Side-chain replacements in a minibinder against a bacterial four helix bundle protein

The target was a four helix bundle protein from bacteria. Its site was a mostly helical surface, with a nonpolar patch bordered by basic side chains and, at one end, by acidic residues in and near a loop.

Target sequence: MAAASSQEIRPPQSEIQNSKLSPEAMKARTKQFALRIIRVVQALPERNRTADVIGRQLLRAGTSVGANYRAACRAKSRADFISKMGTVEEEADEVLYWMELLIESNLVKKEKLESLMAEGHEIVAIIVSSINTARHGPRKN

Starting binder, 85 residues: MTKHERRAEELQNQAVEVYFRATAKGMPKEEALRLLGEVEAAADDAWDKVKNLPGAKKARKQVKNVQNLIEFFKSFLEFGKVLNN

Modelled complex:
Amino acid sequence: MAAASSQEIRPPQSEIQNSKLSPEAMKARTKQFALRIIRVVQALPERNRTADVIGRQLLRAGTSVGANYRAACRAKSRADFISKMGTVEEEADEVLYWMELLIESNLVKKEKLESLMAEGHEIVAIIVSSINTARHGPRKN
Amino acid sequence: MTKHERRAEELQNQAVEVYFRATAKGMPKEEALRLLGEVEAAADDAWDKVKNLPGAKKARKQVKNVQNLIEFFKSFLEFGKVLNN
Repeated sequence: MAAASSQEIRPPQSEIQNSKLSPEAMKARTKQFALRIIRVVQALPERNRTADVIGRQLLRAGTSVGANYRAACRAKSRADFISKMGTVEEEADEVLYWMELLIESNLVKKEKLESLMAEGHEIVAIIVSSINTARHGPRKN
Repeated sequence: MTKHERRAEELQNQAVEVYFRATAKGMPKEEALRLLGEVEAAADDAWDKVKNLPGAKKARKQVKNVQNLIEFFKSFLEFGKVLNN
């Protein structure tokens, strides 16, 4: 028996929510992603060479996502935007790779990174979508 | 890899190292900001060498990325202490 749901409000379509993300919202989102990455690095074992190596790379890649996203927002052409967003995508993929290594090297438990990795995947998806739109969509400029 | 590209990578590594020490190894914020200022000055010098150099598109992109990253790190050192638990 289906639940009675005359009061159920259809949730906003996820596509509509994502398509309404402004550049300012994405700047804030990628900043928060970077802050979460910083906290992961701060929690790594202090006298562990593997943790130091991965931590430096994770810091670089994780903060580069937001830094390069802001640069893409200042792109001077559609082609420049696509190129700069490609860099953002590469950095976001690299963050996911380093987090996988933290889990697989037993430096961080998977459960502690699950939410952050999910956010990383969502950021990649948004970036890829933005690139595709810039190439084929009805975007102005 | 050209010498300008290698220099950009070196400057990036220096900036990341300073920031890593500030956030994970206890370097005081003020010392980190001073050292980032030194790396920034070196990055600005690197930019001057490549900004009008024919055939240096990749090096220019790399140096700009380093400059952007340093600015981001400086912002986080100022702002991140307010956001920490």

All structures and binding changes were computed predictions, and none was measured in the lab. In the starting complex, binder helix 1 lay against target I38, V41, R56, L59 and R60, while binder helix 3 covered target K31, A34, T63 and A67. Each variant was compared with the parent sequence, meaning the best design up to that point. Replacements always refer to the binder.

1. V16E+K61N changed a valine resting against target R56 and R60 and a lysine hydrogen bonded to target T87. If tested, this variant should come out behind the parent sequence. It could not be placed reliably on the target, so no contacts were available to explain the result. The starting design was kept.

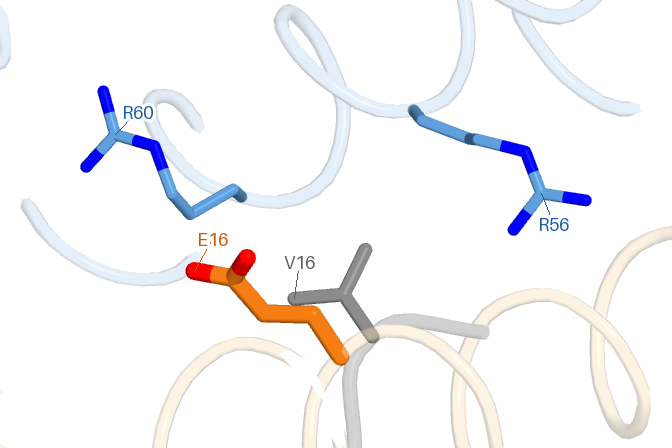
V16E near target R56 and R60, with the old side chain in gray, the new one in orange and target residues in blue. Here and below, any dashes link polar atoms that lie close in one sampled model; a bond that most other predictions lack is treated as absent in the text.

2. N68D+L83I+N84D altered the binder's periphery: its N68 grazed target A67, A71 and R74, its L83 grazed target L35, and its N84 had no lasting contact. Per the model, the combination probably lowered affinity. No dependable bound arrangement emerged, leaving the cause open, and the variant was dropped.

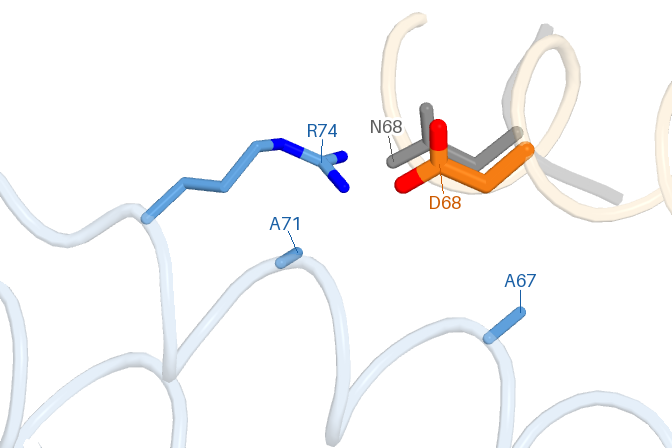
N68D beside target A67, A71 and R74.

3. Y19F+A24K changed a tyrosine lying on target I38 and L59 and an alanine just reaching target V41 and E46. With both in place, binding was expected to increase greatly. Binder F19 kept the same nonpolar partners. K24 lay along target V41, Q42 and L44, hydrogen bonded to their backbone and formed a salt bridge with target E46, although binder F72 and F79 lost contact with target A67 and K31, respectively. The lysine plausibly satisfied exposed carbonyls at the end of a target helix, and phenylalanine may have spared a hydroxyl from burial, but neither was tried alone. This became the parent sequence.

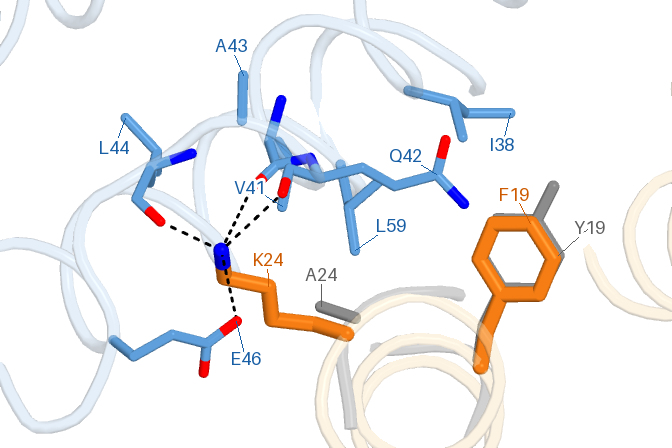
Y19F and A24K with target I38, V41, Q42, L44, E46 and L59.

4. K25R+N65D replaced a lysine paired with target D52 and an asparagine brushing target N68. In a test, this variant should finish about level with the parent sequence, which was retained. Binder R25 formed salt bridges with target E46 and D52, D65 stayed marginal, and F20 lost contact with target G55. Either basic side chain seemed to suit this acidic corner.

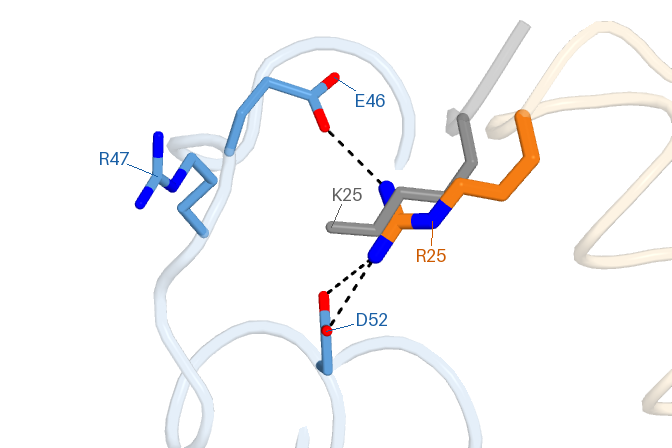
K25R beside target E46, R47 and D52.

5. L69A+F72P changed two helix 3 residues that sat on target T63, with the phenylalanine also reaching target I38. The model indicated that affinity probably fell. Binder A69 made no persistent contact, and P72 only skimmed target A67. Lost nonpolar surface was a likely cause, and proline may also have strained the helix. Neither was kept.

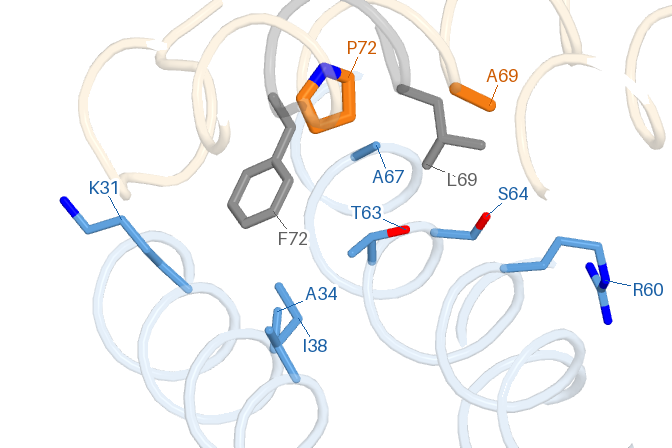
L69A and F72P facing target I38, T63 and A67.

6. N65H replaced the asparagine that lightly touched target N68. With this replacement, binding was expected to rise above that of the parent sequence. Binder H65 rested on target S64 and hydrogen bonded to it, while K24 lost its contacts with target V41. The larger polar ring apparently spanned a gap that asparagine left open. The variant was carried forward.

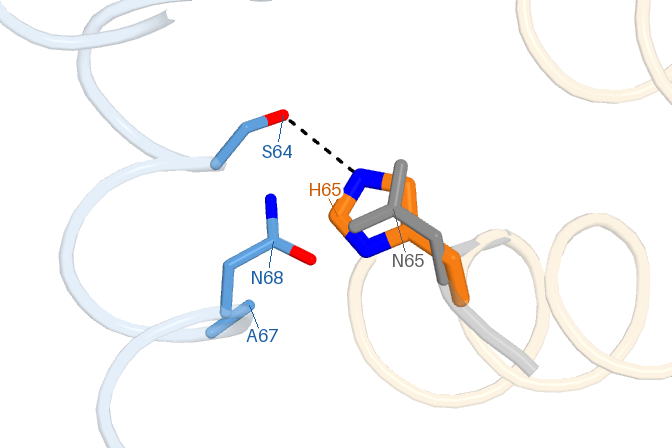
N65H near target S64, A67 and N68.

7. K25Y exchanged the lysine that formed a salt bridge with target D52. If tested, it should trail the parent sequence. Binder Y25 lay against target E46, R47 and D52, with hydrogen bonds to D52 and the R47 backbone, but binder K24 lost its salt bridge to target E46. The added neutral contacts probably could not repay the lost charge pairing, and lysine stayed.

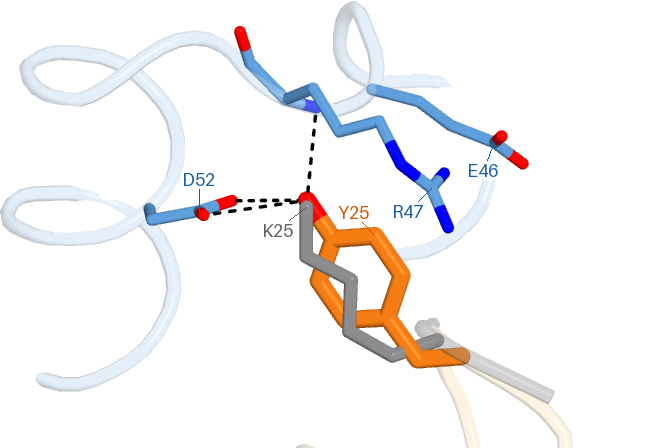
K25Y with target E46, R47 and D52.

8. E17D+K25Y changed the binder's salt bridge partners for target R56 and D52, respectively. According to the model, the pair probably reduced affinity. Binder D17 still paired with target R56, and Y25 sat much as in variant 7. Binder K24 and H65 gained hydrogen bonds to the target's V41 backbone and N68, but K24 again lost target E46. The tyrosine, unfavorable alone, was the likelier cause, and the parent sequence stood.

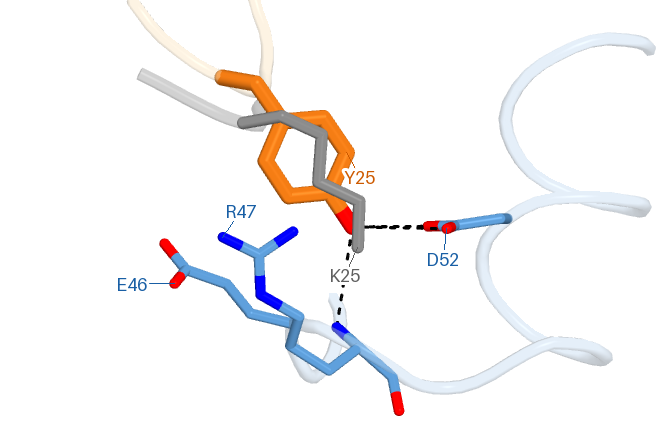
K25Y in this variant, beside target E46, R47 and D52.

9. E17D+H65N+F76L changed a glutamate paired with target R56, the histidine on target S64 and a phenylalanine against target L35 and I38. Taken together, these were expected to increase binding. Binder D17 kept the salt bridge, N65 returned to glancing contact, and L76 settled on target K31. Binder T23 gained contact with target I38 as F72 lost it, and K24 recovered target V41. A smaller residue at 76 may have let helix 1 seat better, though no replacement was isolated. This became the parent sequence, undoing N65H.

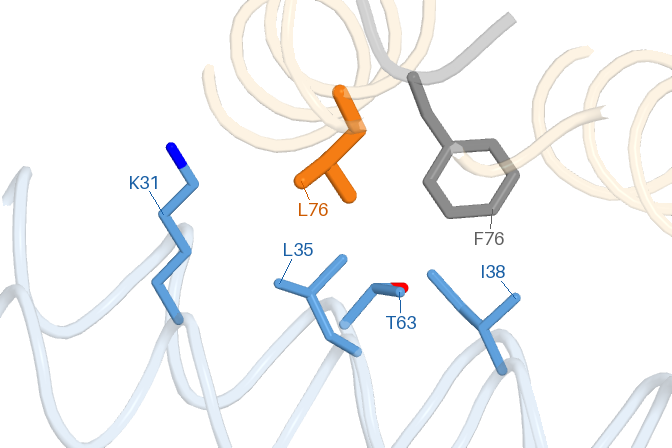
F76L among target K31, L35, I38 and T63.

10. T23V+L76M replaced a threonine touching target I38 and the leucine on target K31. If tested, the variant should roughly match the parent sequence, which stayed in place. Binder V23 kept both that contact and a backbone hydrogen bond with target Q42, suggesting that the threonine hydroxyl was dispensable. Binder M76 moved to target L35 and F72 left target K31, apparently an even trade.

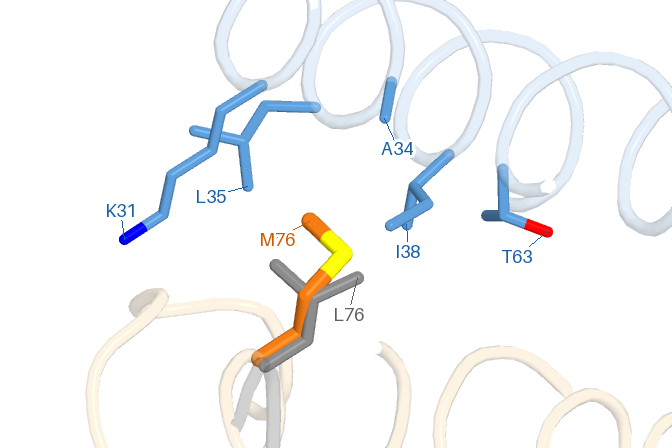
L76M near target K31, A34, L35 and I38.

11. F19Y+K61F+L76P changed the ring on target I38 and L59, the lysine bonded to target T87 and the leucine on target K31. Per the model, affinity probably dropped sharply. The binder shifted: Y19 kept its partners and F61 lay on target N68, A71, K84 and T87, but P76 disengaged and T23 lost target I38 and Q42. Proline may have distorted helix 3, although the other replacements could have contributed. None was retained.

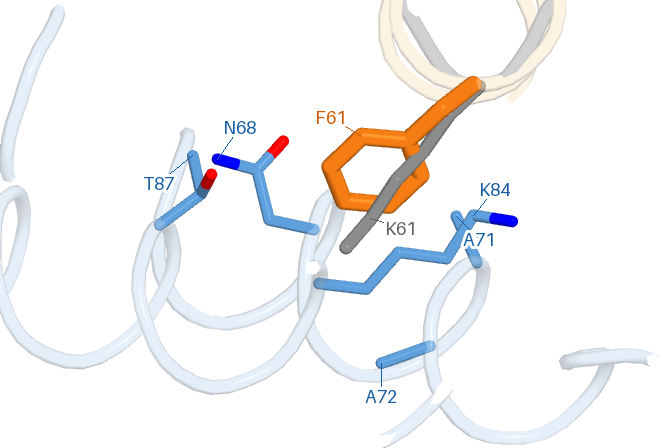
K61F near target N68, A71, K84 and T87, with the old binder superimposed on the new pose.

12. F20Y added a hydroxyl to a ring nestled among target V41, D52, R56 and L59. With this change, binding was expected to stay about level. Binder Y20 hydrogen bonded to target D52 and kept its other partners, while K25 gained a salt bridge to target E46 and F72 lost target K31. The new hydrogen bond perhaps only offset the cost of shedding water. Phenylalanine remained.

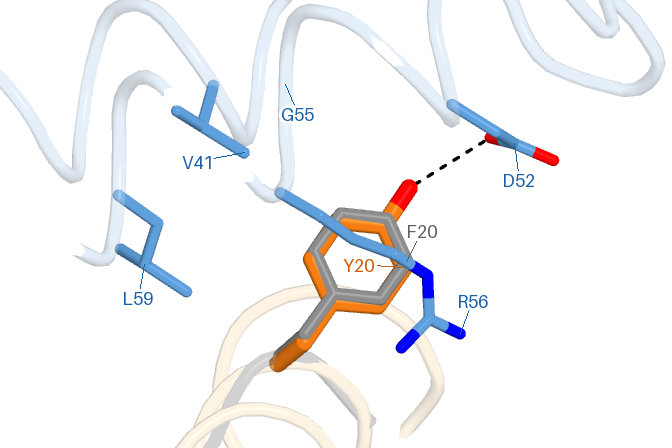
F20Y among target V41, D52, R56 and L59.

13. Q12A+N13W+N65G replaced a glutamine lying on target R60, an asparagine without a regular partner and another skimming target N68 and T87. Put to a test, this variant should fall behind the parent sequence. Binder W13 spread over target R56, Q57 and R60, but A12 lost contact and G65 stayed peripheral. Losing the glutamine, or loosening helix 3 with glycine, may have outweighed the new packing. The variant was set aside.

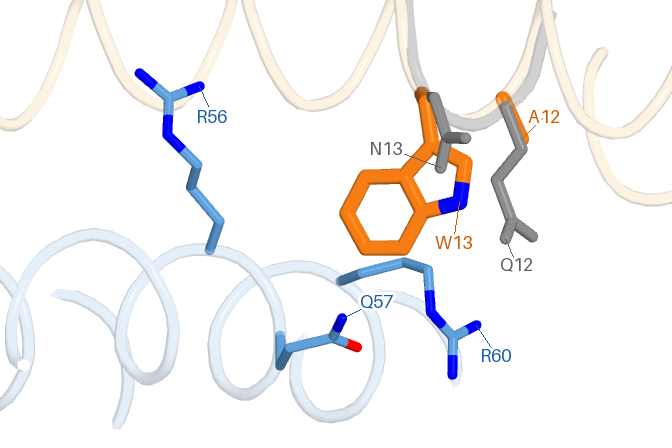
Q12A and N13W facing target R56, Q57 and R60.

14. F19M+L69V+L76A changed nonpolar residues that met target I38 and L59, target T63 and target K31, respectively. The model pointed to a large loss of affinity. Binder M19 no longer reached target L59, V69 still met target T63, and A76 only brushed target L35 and I38. Binder T23 and K24 also lost backbone hydrogen bonding with target Q42 and V41. Trimming these side chains together probably underfilled the interface, and the parent sequence was kept.

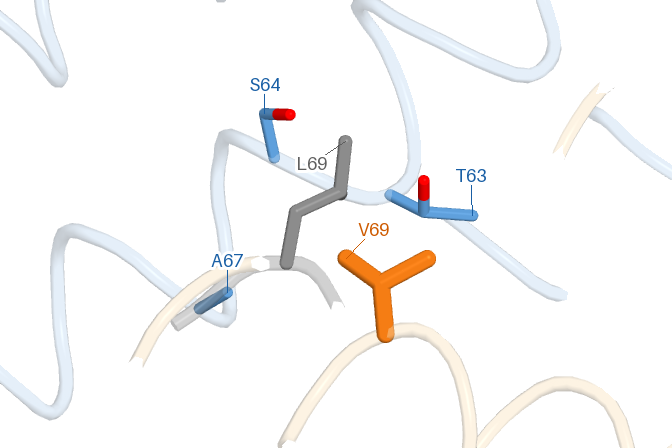
L69V beside target T63, S64 and A67.

15. D17N+K24M+K61R replaced the aspartate paired with target R56, the lysine holding target E46 and nearby backbone, and the lysine bonded to target T87. For this variant, binding was expected to decrease. Binder N17 disengaged, M24 merely leaned on target V41 and Q42, and K25 lost target D52. Binder R61 paired with target D80 but sat near the like charge of target K84. Poorer charge matching overall was a plausible cause, and nothing was carried forward.

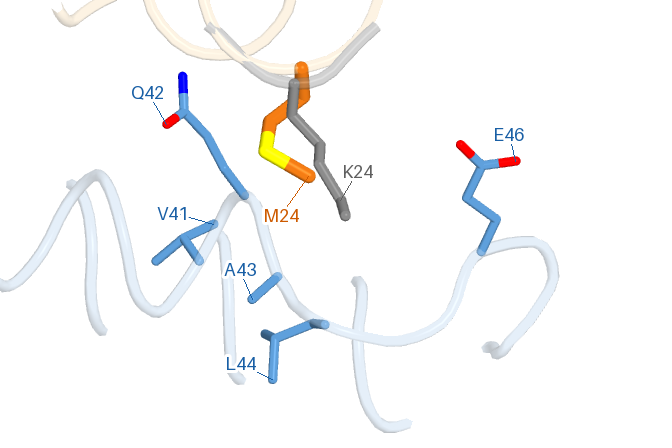
K24M near target V41, Q42, L44 and E46.

16. Q12W replaced only the glutamine resting on target R60. If tested, it should come out far behind the parent sequence. Binder W12 still lay on the same arginine, so the contacts did not explain the size of the predicted loss. Glutamine stayed.

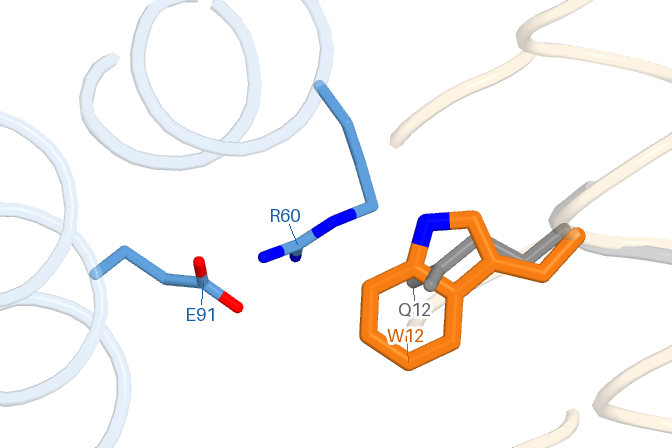
Q12W beside target R60 and E91.

17. K24N+L69F+F73A changed the lysine engaging target V41, Q42, L44 and E46, along with two residues on target T63. Per the model, affinity probably changed little, so the parent sequence remained. Binder N24 kept packing on target V41 and Q42 and a hydrogen bond to the V41 backbone. Binder A73 lost contact, but F69 reached target R60 and T63, and F19 also met target T63. The larger ring at 69 may have compensated for losses elsewhere.

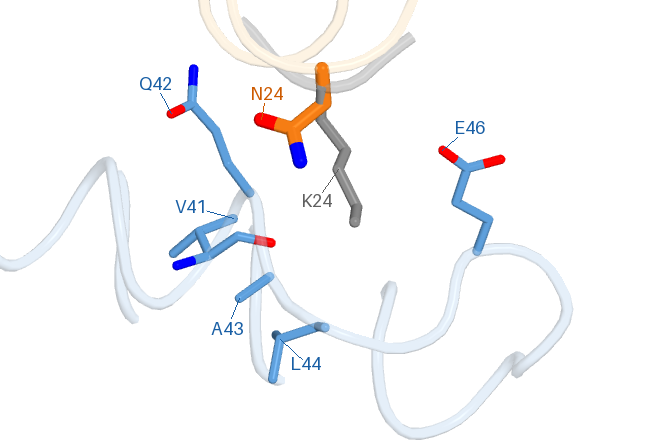
K24N with target V41, Q42, L44 and E46.

18. T23E+K24L+L76E replaced the threonine on target I38 and Q42, the lysine at the target's helix end and the leucine on target K31. Once these were combined, binding was expected to decrease steeply. Binder E76 formed a salt bridge with target K31, but E23 scarcely reached target Q42 and L24 packed only there. Binder K25 lost target D52, and V82 lost target I38. Charges beside the nonpolar patch and lost hydrogen bonds probably both hurt. The variant was not adopted.

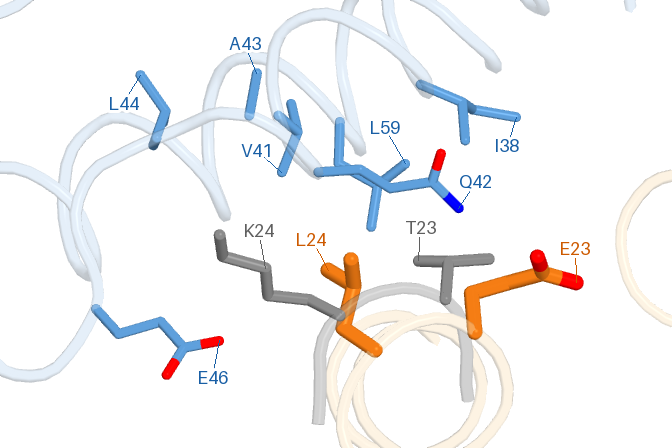
T23E and K24L near target I38, V41, Q42, L44 and E46.

The best design overall was variant 9, which differed from the start by E17D+Y19F+A24K+F76L and was predicted to bind far better.

Final sequence: MTKHERRAEELQNQAVDVFFRATKKGMPKEEALRLLGEVEAAADDAWDKVKNLPGAKKARKQVKNVQNLIEFFKSLLEFGKVLNN

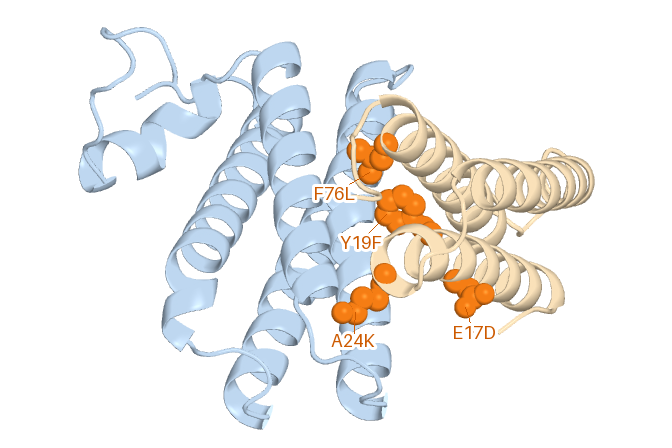
The whole final complex, with the target in pale blue, the binder in pale orange and side chains that differ from the start as orange spheres.

The predictions favored a well-filled nonpolar center. On binder helix 1, that meant aromatic rings at 19 and 20 over target I38, V41 and L59, with tyrosine tolerated at 20, and threonine or valine at 23. On helix 3, it meant substantial nonpolar side chains at 69, 72 and 73 around target T63, although alanine at 73 was tolerated in a variant with phenylalanine at 69. Leucine or methionine suited binder position 76.

Around that center, the predictions favored matching polarity: an acid at binder 17 for target R56, a base at 25 for target D52, and lysine at 24 for target E46 and the neighboring backbone. Asparagine at 24, also a hydrogen bond donor, held level in one combination. Histidine at 65 helped alone, although the best design lacked it.

The clearest replacements to avoid were Q12W and K25Y, each unfavorable by itself. Proline in helix 3, several trimmed nonpolar residues, a nonpolar residue at 24 and glutamate at 16, 23 or 76 also accompanied weaker predicted binding, but were seen only in combinations.